# Antibody Fv variants against a Cytophagales periplasmic heavy metal sensor

The site on this periplasmic heavy metal sensor from Cytophagales posed a problem of mixed chemistry. Its mostly helical surface carries leucines and valines among acidic and basic residues, so a binder must cover nonpolar surface without leaving buried charges unpaired.

Target sequence: MKKSFIILALVSLSAASAHAQVPAPTAAMQAAVSSQTQRLTQELGLSADQQTRLRKVLLLTRQHMDADRAAHQGDPAGLQTAMAFDRAKSDELIRGVLTPAQYVRYQQNKAARIGQLHTVAH

Starting Fv: VH: QVQLVQSGAEVKKPGASVKVSCKAFGYTSDEISDHWVRQAPGQGLEWVGWIIDLLDLTNYAQKFQGRVTMTRDTSISTAYMELSRLRSDDTAVYYCARAEIMRSAFDIWGQGTMVTVSS VL: DIQMTQSPSSVSASVGDRVTIACRASESILTFLNWYQQRPGKAPQLLIYAASNLHSGVPSRFSGSGSGTDFTLTINSLQPEDFATYYCQQVKRSPWTFGGGTKLEIK

Computed backbone of the complex, before any changes:
């Protein structure tokens, strides 16, 4: 009979519960996101609609990074993996907000910023 | 406990459209991506796309671009996938699945909806 | 698109055996790889996320390993309920492609 398969599958699914809720955004996060959105607007020529969506992506990213820091206290390797995942997902969402041309510019500006930091870091 | 329940099987003729629904029950976060995955008879899994209502974003696999529309009605916790200009090779079971937006693990799946396209 | 190649396409094994299933990505996906189990006529179920993390409620006889391009799902002490098809999925970059699947048959 099929009953045992249904019971077994439900037990597996019930242990899988839930999307953990991330912490609520802080005023500091919202201020940082507003500043970052304004800079990207000037660099990329974002529409009002793009700015609204970008703010949501950036805020969500920071909330998840904070949740990952809390979940991986004393686990630096796990934190590094979680942060890499957060950055990759954030970039995929940003690509969805931007046009292809804006996204190419976005990546170029990021690479230039990282290169500038390397030159100055001592 | 979260559960996804999909609409019933559909039989369509080539050239028609189909709209499959996926209703969520139980506690859910609004930080959800809804994904659609299809499986032709005897074949593997194929990702169709996602909708993230919170961000007002959709993303479709290129082979479905122009034929698929994903929407959500948050008031009834229901996601929809509409596929137009159906052809026989669109015959498949269509699954909805959920992940947290920043996670991409499909930890909750609907039961699947069989869509048969035949003359 | 990132291509995902699973091998073998099918495997036959006895209860109690150790089974390994391989998954290879066409470019590095770091650890952004999930494994799913699909029983006949049922929806897939998540087994492993981020290459090596066991999903809640999944028996400890399942494990995942690998990074970069080469990944392995291992089932220790195979049980009758493990008869299913197994899929890997990359989740680094859209489209979130699946491997072709590995059908595990119990002798």
């Amino acid at each position: 009979m099929k009953k045992s398969f249904i019971i077994l599958a439900l037990v597996s699914l019930s242990a899988a519960s839930a999307h953990a809720q991330v912490p609520a955004p802080t005023a500091a996060m919202q201020a940082a996101v507003s500043s970052q959105t304004q800079r990207l607007t000037q660099e990329l020529g974002l529409s009002a609609d793009q700015q609204t969506r970008l703010r949501k992506v950036l805020l969500l990213t920071r909330q998840h990074m904070d949740a990952d820091r809390a979940a991986h206290q004393g686990d630096p390797a796990g934190l590094q993996t979680a942060m890499a995942f957060d950055r990759a997902k954030s970039d995929e969402l940003i690509r969805g907000v931007l046009t292809p041309a804006q996204y190419v510019r976005y990546q170029q500006n990021k690479a230039a910023r990282i290169g500038q930091l390397h030159t100055v870091a001592h | 406990q979260v559960q996804l329940v999909q609409s019933g099987a559909e039989v369509k003729k080539p050239g028609a459209s189909v709209k499959v629904s996926c209703k969520a029950f139980g506690y859910t976060s609004d930080e959800i991506s809804d994904h659609w995955v299809r499986q032709a008879p005897g074949q593997g899994l194929e990702w169709v796309g996602w909708i993230i209502d919170l961000l007002d974003l959709t993303n479709y696999a290129q082979k479905f671009q122009g034929r698929v529309t994903m929407t959500r009605d948050t008031s009834i916790s229901t996601a929809y996938m509409e596929l137009s200009r159906l052809r026989s090779d669109d015959t498949a079971v269509y699954y909805c699945a959920r992940a947290e937006i920043m996670r991409s693990a499909f930890d909750i799946w609907g039961q699947g909806t069989m869509v048969t396209v035949s003359s | 698109d990132i291509q995902m190649t699973q091998s073998p396409s099918s495997v036959s094994a006895s209860v109690g055996d150790r089974v390994t299933i391989a998954c290879r990505a066409s470019e590095s996906i770091l650890t952004f790889l999930n494994w799913y189990q699909q029983r006949p006529g049922k929806a897939p179920q998540l087994l492993i996320y981020a290459a090596s993390n066991l999903h809640s409620g999944v028996p400890s006889r399942f494990s995942g390993s690998g990074s970069g391009t080469d990944f392995t799902l291992t089932i220790n002490s195979l049980q009758p309920e493990d008869f299913a098809t197994y899929y890997c999925q990359q989740v680094k970059r859209s489209p979130w492609t699946f491997g072709g699947g590995t059908k595990l048959e119990i002798k």

All structures and outcomes here were predicted rather than measured, and real binding may differ. HC and LC mark the binder's heavy and light chains, each numbered sequentially, and residues without a chain label belong to the target.

## 1. HC S29→E + HC I32→Y + HC L55→Y

By the model's reckoning, this mutant was a far weaker binder than the starting design, which remained the current lead. HC L55 had rested against K56, V57 and L93. Tyrosine kept K56 and reached L60 but left V57 and L93, while HC E29 only grazed Q21 and HC Y32 found no steady partner. Lost nonpolar contact was a plausible cause, though the mutations were not separated.

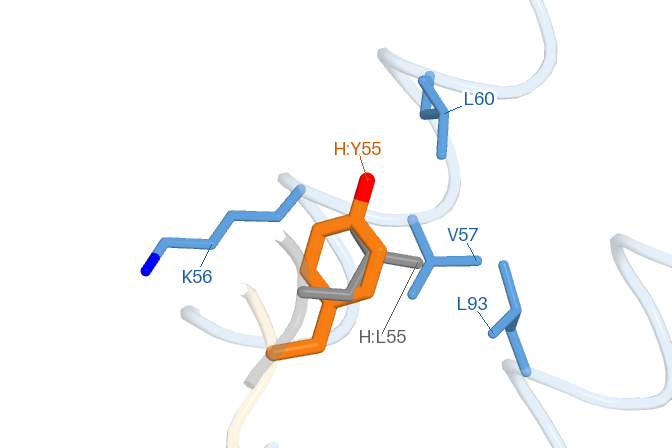
HC L55→Y, with the old side chain gray, the new one orange, and target K56, V57, L60 and L93 blue. Each close-up shows one of several predicted models, with close polar atoms joined by dashes; only those that persist from model to model count as bonds in the text.

## 2. HC M102→N + LC F32→W + LC V91→M

The complex bearing these mutations was likely no different in strength from the current lead's. HC M102 had stretched across L60, T61, H64, D86 and K89, whereas the shorter, polar asparagine met only H64. LC W32 covered A84, F85 and A88 as phenylalanine had, and LC M91 stayed marginal. Gains elsewhere, including a hydrogen bond from LC S94 to R95, may have offset the losses.

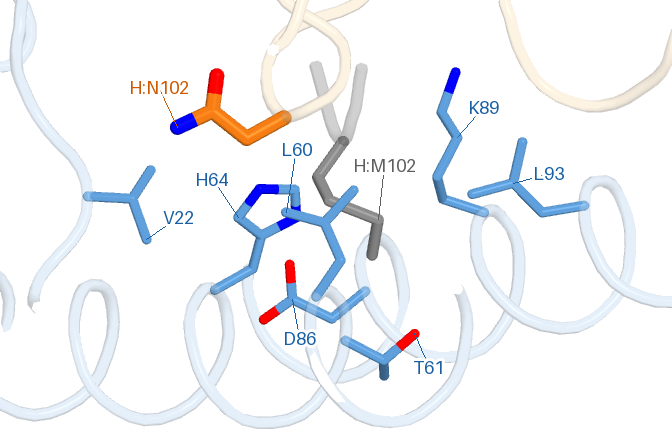
HC M102→N with target L60, T61, H64, D86 and K89.

## 3. HC L57→M + LC T31→R + LC H55→Q

With these mutations, the complex was predicted to form about as readily as with the current lead. HC M57 lay against G96 where leucine had met V97. LC R31 exchanged threonine's faint touch on T81 for contact with F85, and LC Q55 skimmed S17 and A18. These appeared to be even trades, and none was kept.

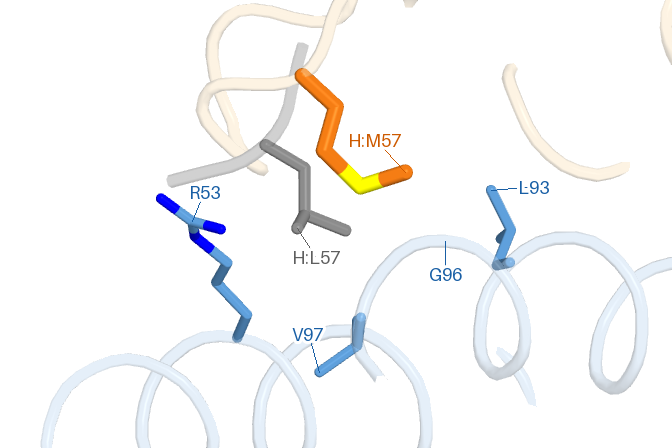
HC L57→M beside target G96 and V97.

## 4. HC E31→D + HC L55→F + LC H55→A

The model rated this mutant a stronger binder than the current lead, and all three mutations were carried forward. In a shifted pose, HC F55 in CDR-H2 kept leucine's contacts with K56, V57 and L93, adding L60 and a backbone hydrogen bond to R53. HC D31 stayed against L60, and LC 55 had no steady contact before or after. A phenyl ring covering more of the nonpolar patch seemed a reasonable explanation, but its contribution was not isolated.

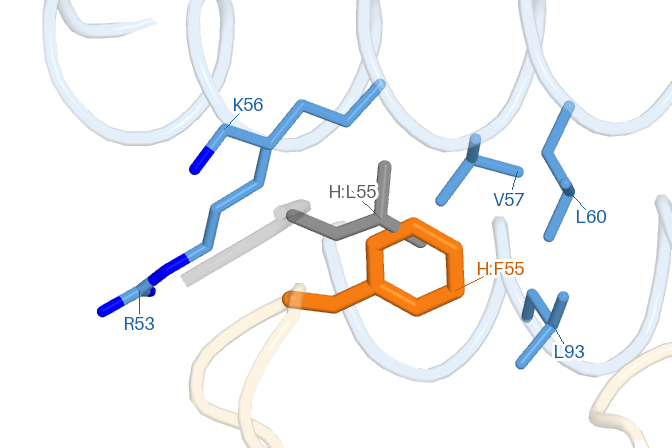
HC L55→F among target R53, K56, V57, L60 and L93.

## 5. HC D31→S + HC M102→Y + LC W96→K

This mutant's complex was likely about as tight as the current lead's. HC Y102 covered much of methionine's footprint, trading D86 for L93 and hydrogen bonding to T61, while HC S31 drew back from L60. LC K96 replaced tryptophan's light contacts with a salt bridge to E92, but sat near the like charge of K89. HC D56 also lost its salt bridge to R53, so gains and costs may have cancelled.

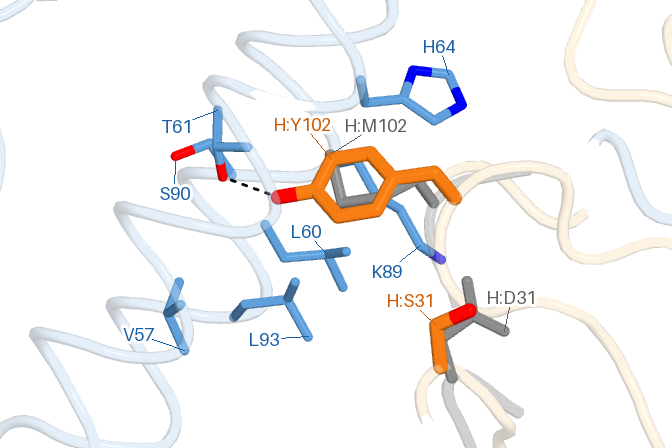
HC M102→Y + HC D31→S with target L60, T61, H64, K89 and L93.

## 6. LC V91→K

With LC V91→K, the complex was expected to form less readily than with the current lead. This CDR-L3 position kept its backbone hydrogen bond to K89, but the pose moved and HC S104 lost its own hydrogen bond to that lysine. Added positive charge beside K89 probably disturbed the arrangement.

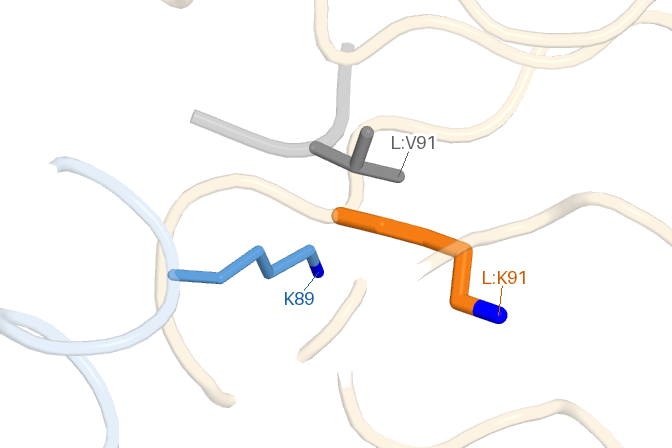
LC V91→K next to target K89.

## 7. LC W96→R

By the model's estimate, LC W96→R bound about as well as the current lead. Tryptophan had only brushed K89 and E92. Arginine, like lysine before it, paired with E92 at the price of approaching K89. The pose shifted and HC D56 again lost its salt bridge to R53. With opposite target charges so close together, attraction to one may have been balanced by repulsion from the other.

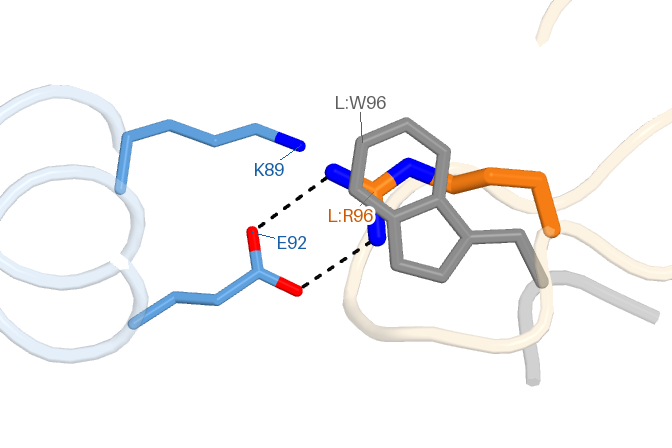
LC W96→R with target K89 and E92.

## 8. HC F55→W

The complex bearing HC F55→W was likely far looser than the current lead's. Tryptophan kept the backbone hydrogen bond to R53 and leaned on R53 and V57, but gave up K56, L60 and L93. The salt bridge from HC D56 to R53 also disappeared. This single mutation suggested that the larger indole could not settle where the phenyl ring had fitted.

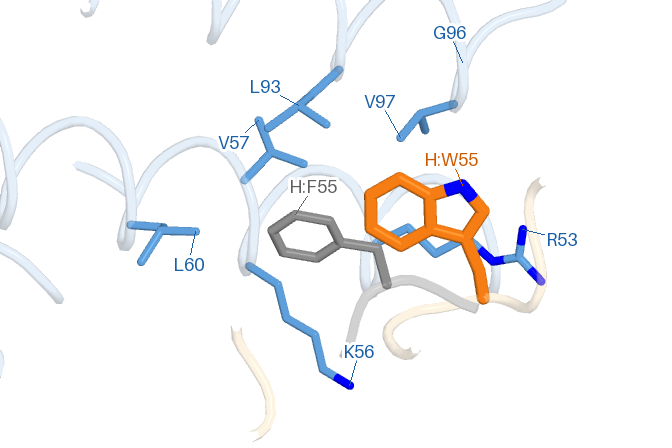
HC F55→W among target R53, K56, V57, L60 and L93.

## 9. HC D56→W + LC V91→E + LC K92→R

After these mutations, the complex was predicted to form about as readily as with the current lead. HC W56 replaced the salt bridge to R53 with packing against T52 and R53. LC E91 lay against F85 and formed a salt bridge with K89 in place of valine's backbone hydrogen bond. LC 92 moved its glancing contact from E92 to A88. The shifted pose added hydrogen bonds elsewhere, yet the exchange brought no clear benefit.

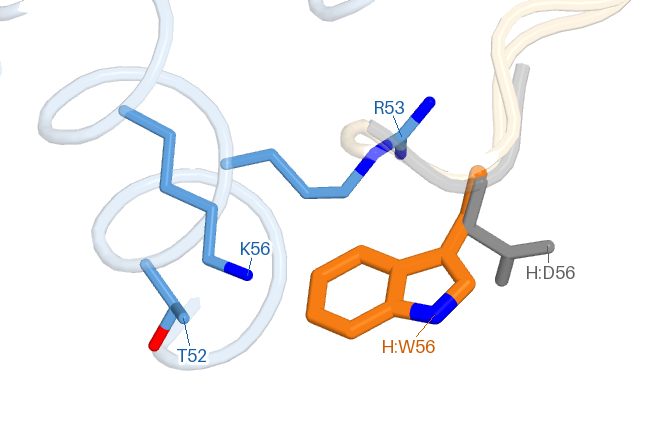
HC D56→W beside target T52, R53 and K56.

## 10. LC S94→T

The model judged LC S94→T a stronger binder than the current lead, and the mutation was kept. Threonine retained serine's backbone hydrogen bond to E92 and added a hydrogen bond to R95. As the pose adjusted, LC F32 reached K89 and HC M102 left T61. Threonine has a hydroxyl on a more constrained, branched side chain, which may have steadied CDR-L3 against the helix.

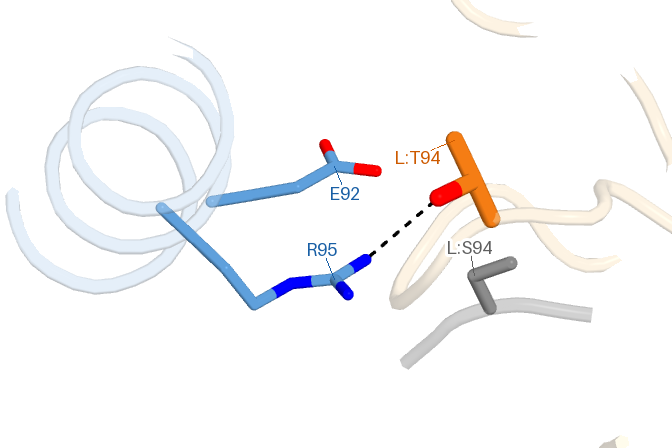
LC S94→T with target E92 and R95.

## 11. HC D56→K + LC S56→T + LC T94→S

This mutant's complex was likely looser than the current lead's. HC K56 lost aspartate's salt bridge and backbone hydrogen bond to R53, and HC F55 lost its bond there too. LC S94 gave up the hydrogen bonds to E92 and R95. LC T56, where serine had made only faint contacts, gained a hydrogen bond to S17. That was apparently too little to compensate for the charge reversal, the return to serine, or both.

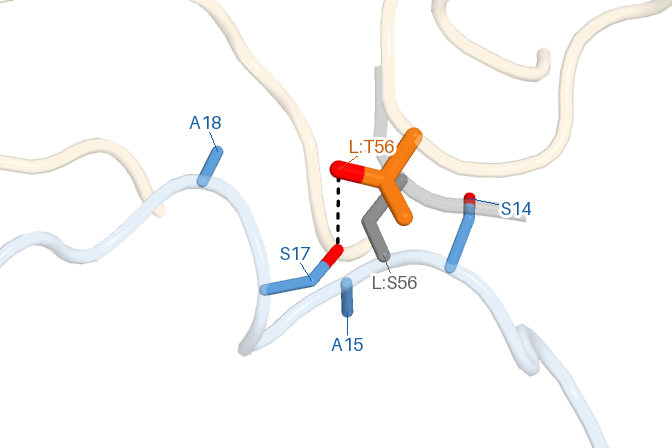
LC S56→T near target S14, A15, S17 and A18.

## 12. HC D31→S + HC F55→P + HC D56→Y

With these mutations, the complex was expected to form far less readily than with the current lead. HC P55 and HC Y56 kept backbone hydrogen bonds to R53, but the ring's contacts with K56, V57 and L93 vanished along with the salt bridge. In the altered pose, HC S31 scarcely reached L60 and HC M102 left it. New backbone bonds to K56 seemingly could not replace the lost nonpolar coverage.

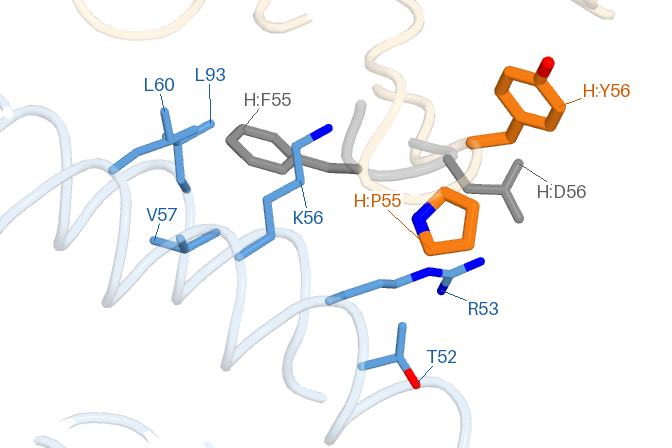
HC F55→P + HC D56→Y with target R53, K56, V57, L60 and L93.

## 13. LC F32→L

By the model's reckoning, LC F32→L was a stronger binder than the current lead, which it replaced. In CDR-L1, leucine met F85, A88 and K89 just as phenylalanine had. Elsewhere, HC W50 gained contact with E92 and HC S104 settled against K89, while HC D56 lost its salt bridge. Leucine's own contacts did not explain the gain, though a smaller side chain may have let its neighbours sit closer.

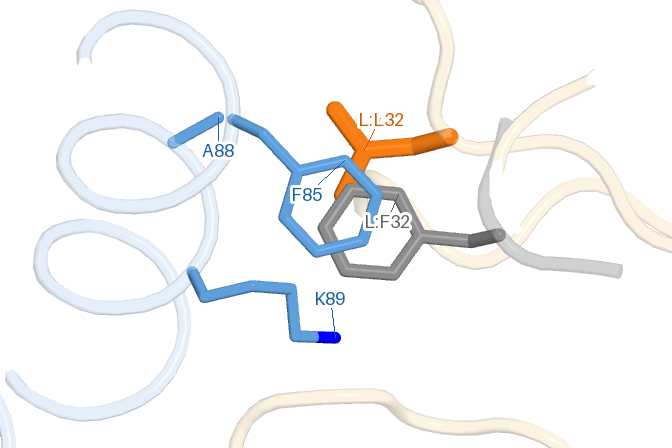
LC F32→L with target F85, A88 and K89.

## 14. HC E100→A + HC S104→Y + LC T94→Y

The complex carrying these mutations was likely much looser than the current lead's. HC Y104 still touched K89 but lacked serine's hydrogen bond. LC Y94 engaged E92 through its side chain, losing the backbone bonds and the link to R95, while HC 100 remained peripheral. The pose shifted, taking HC I101 off L93 and HC M102 off L60. Bulky rings at small polar positions may have displaced the binder.

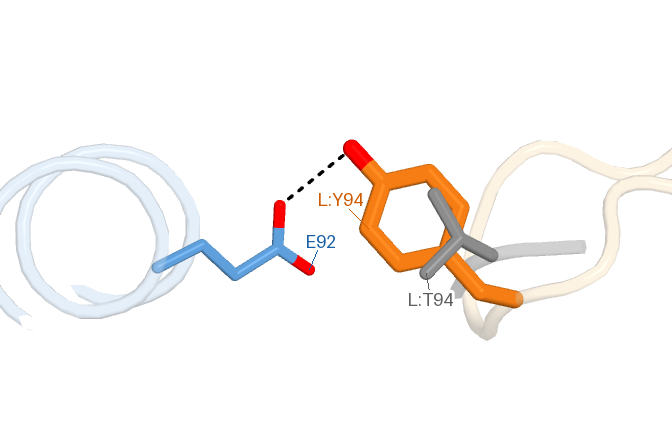
LC T94→Y beside target E92, with the old binder laid onto the new pose.

## 15. HC F55→L + LC T31→R + LC T94→S

With these mutations, the complex was predicted to form less readily than with the current lead. HC L55 lost L60 and the backbone bond to R53, and LC S94 lost the hydrogen bonds to E92 and R95. LC R31 made firmer contact with T81, and HC D56 regained its salt bridge. The result was consistent with the two reversions outweighing those gains, although their shares could not be told apart.

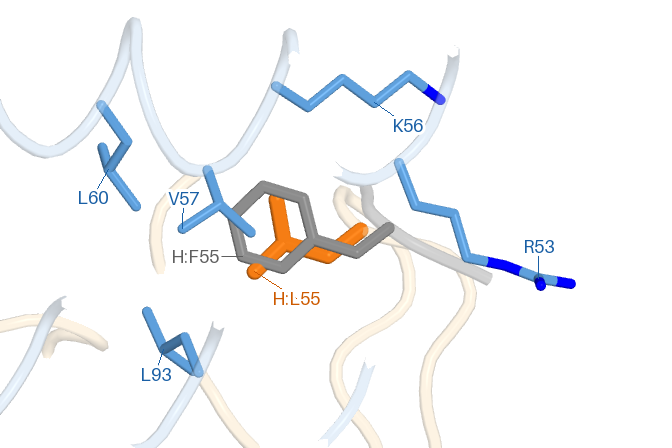
HC F55→L among target R53, K56, V57, L60 and L93.

## The final lead and what the target favored

Mutant 13 was the best overall, carrying HC E31→D + HC L55→F + LC F32→L + LC H55→A + LC S94→T. It was predicted to bind far better than the start, with a confidently modelled interface.

Final Fv: VH: QVQLVQSGAEVKKPGASVKVSCKAFGYTSDDISDHWVRQAPGQGLEWVGWIIDLFDLTNYAQKFQGRVTMTRDTSISTAYMELSRLRSDDTAVYYCARAEIMRSAFDIWGQGTMVTVSS VL: DIQMTQSPSSVSASVGDRVTIACRASESILTLLNWYQQRPGKAPQLLIYAASNLASGVPSRFSGSGSGTDFTLTINSLQPEDFATYYCQQVKRTPWTFGGGTKLEIK

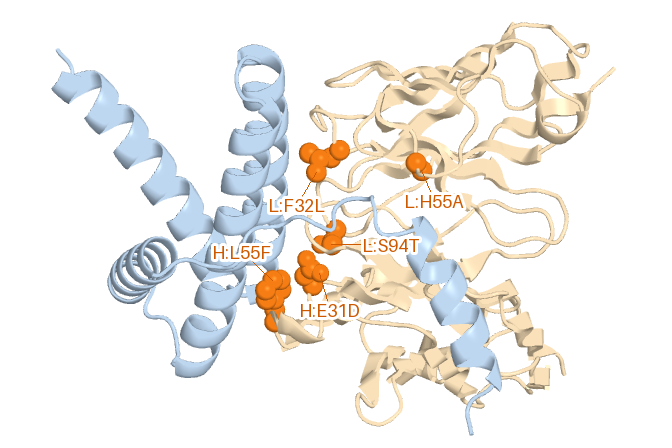
The final complex, with the target pale blue, the binder pale orange, and side chains that differ from the start as orange spheres.

The predictions favored nonpolar coverage of V57, L60, L93 and V97, supplied by HC W50, HC F55, HC L57, HC I101 and HC M102. Phenylalanine fared best at HC 55. Tryptophan there was strongly disfavored on its own, as were combinations containing tyrosine or proline. HC 102 appeared more tolerant, accepting asparagine or tyrosine alongside other mutations.

Along the helix from F85 to R95, the predictions favored compact side chains: leucine at LC 32, and threonine at LC 94 to hydrogen bond with E92 and R95. Serine at HC 104 supplied a hydrogen bond to K89. They argued against lysine at LC 91 and against the combination that put tyrosines at HC 104 and LC 94.

Mutants with new salt bridges from LC 91 or LC 96 gave no net predicted gain, and the final lead lacked the one from HC D56. Overall, the predictions favored well-fitted nonpolar side chains and small hydrogen-bonding groups over added charge pairs.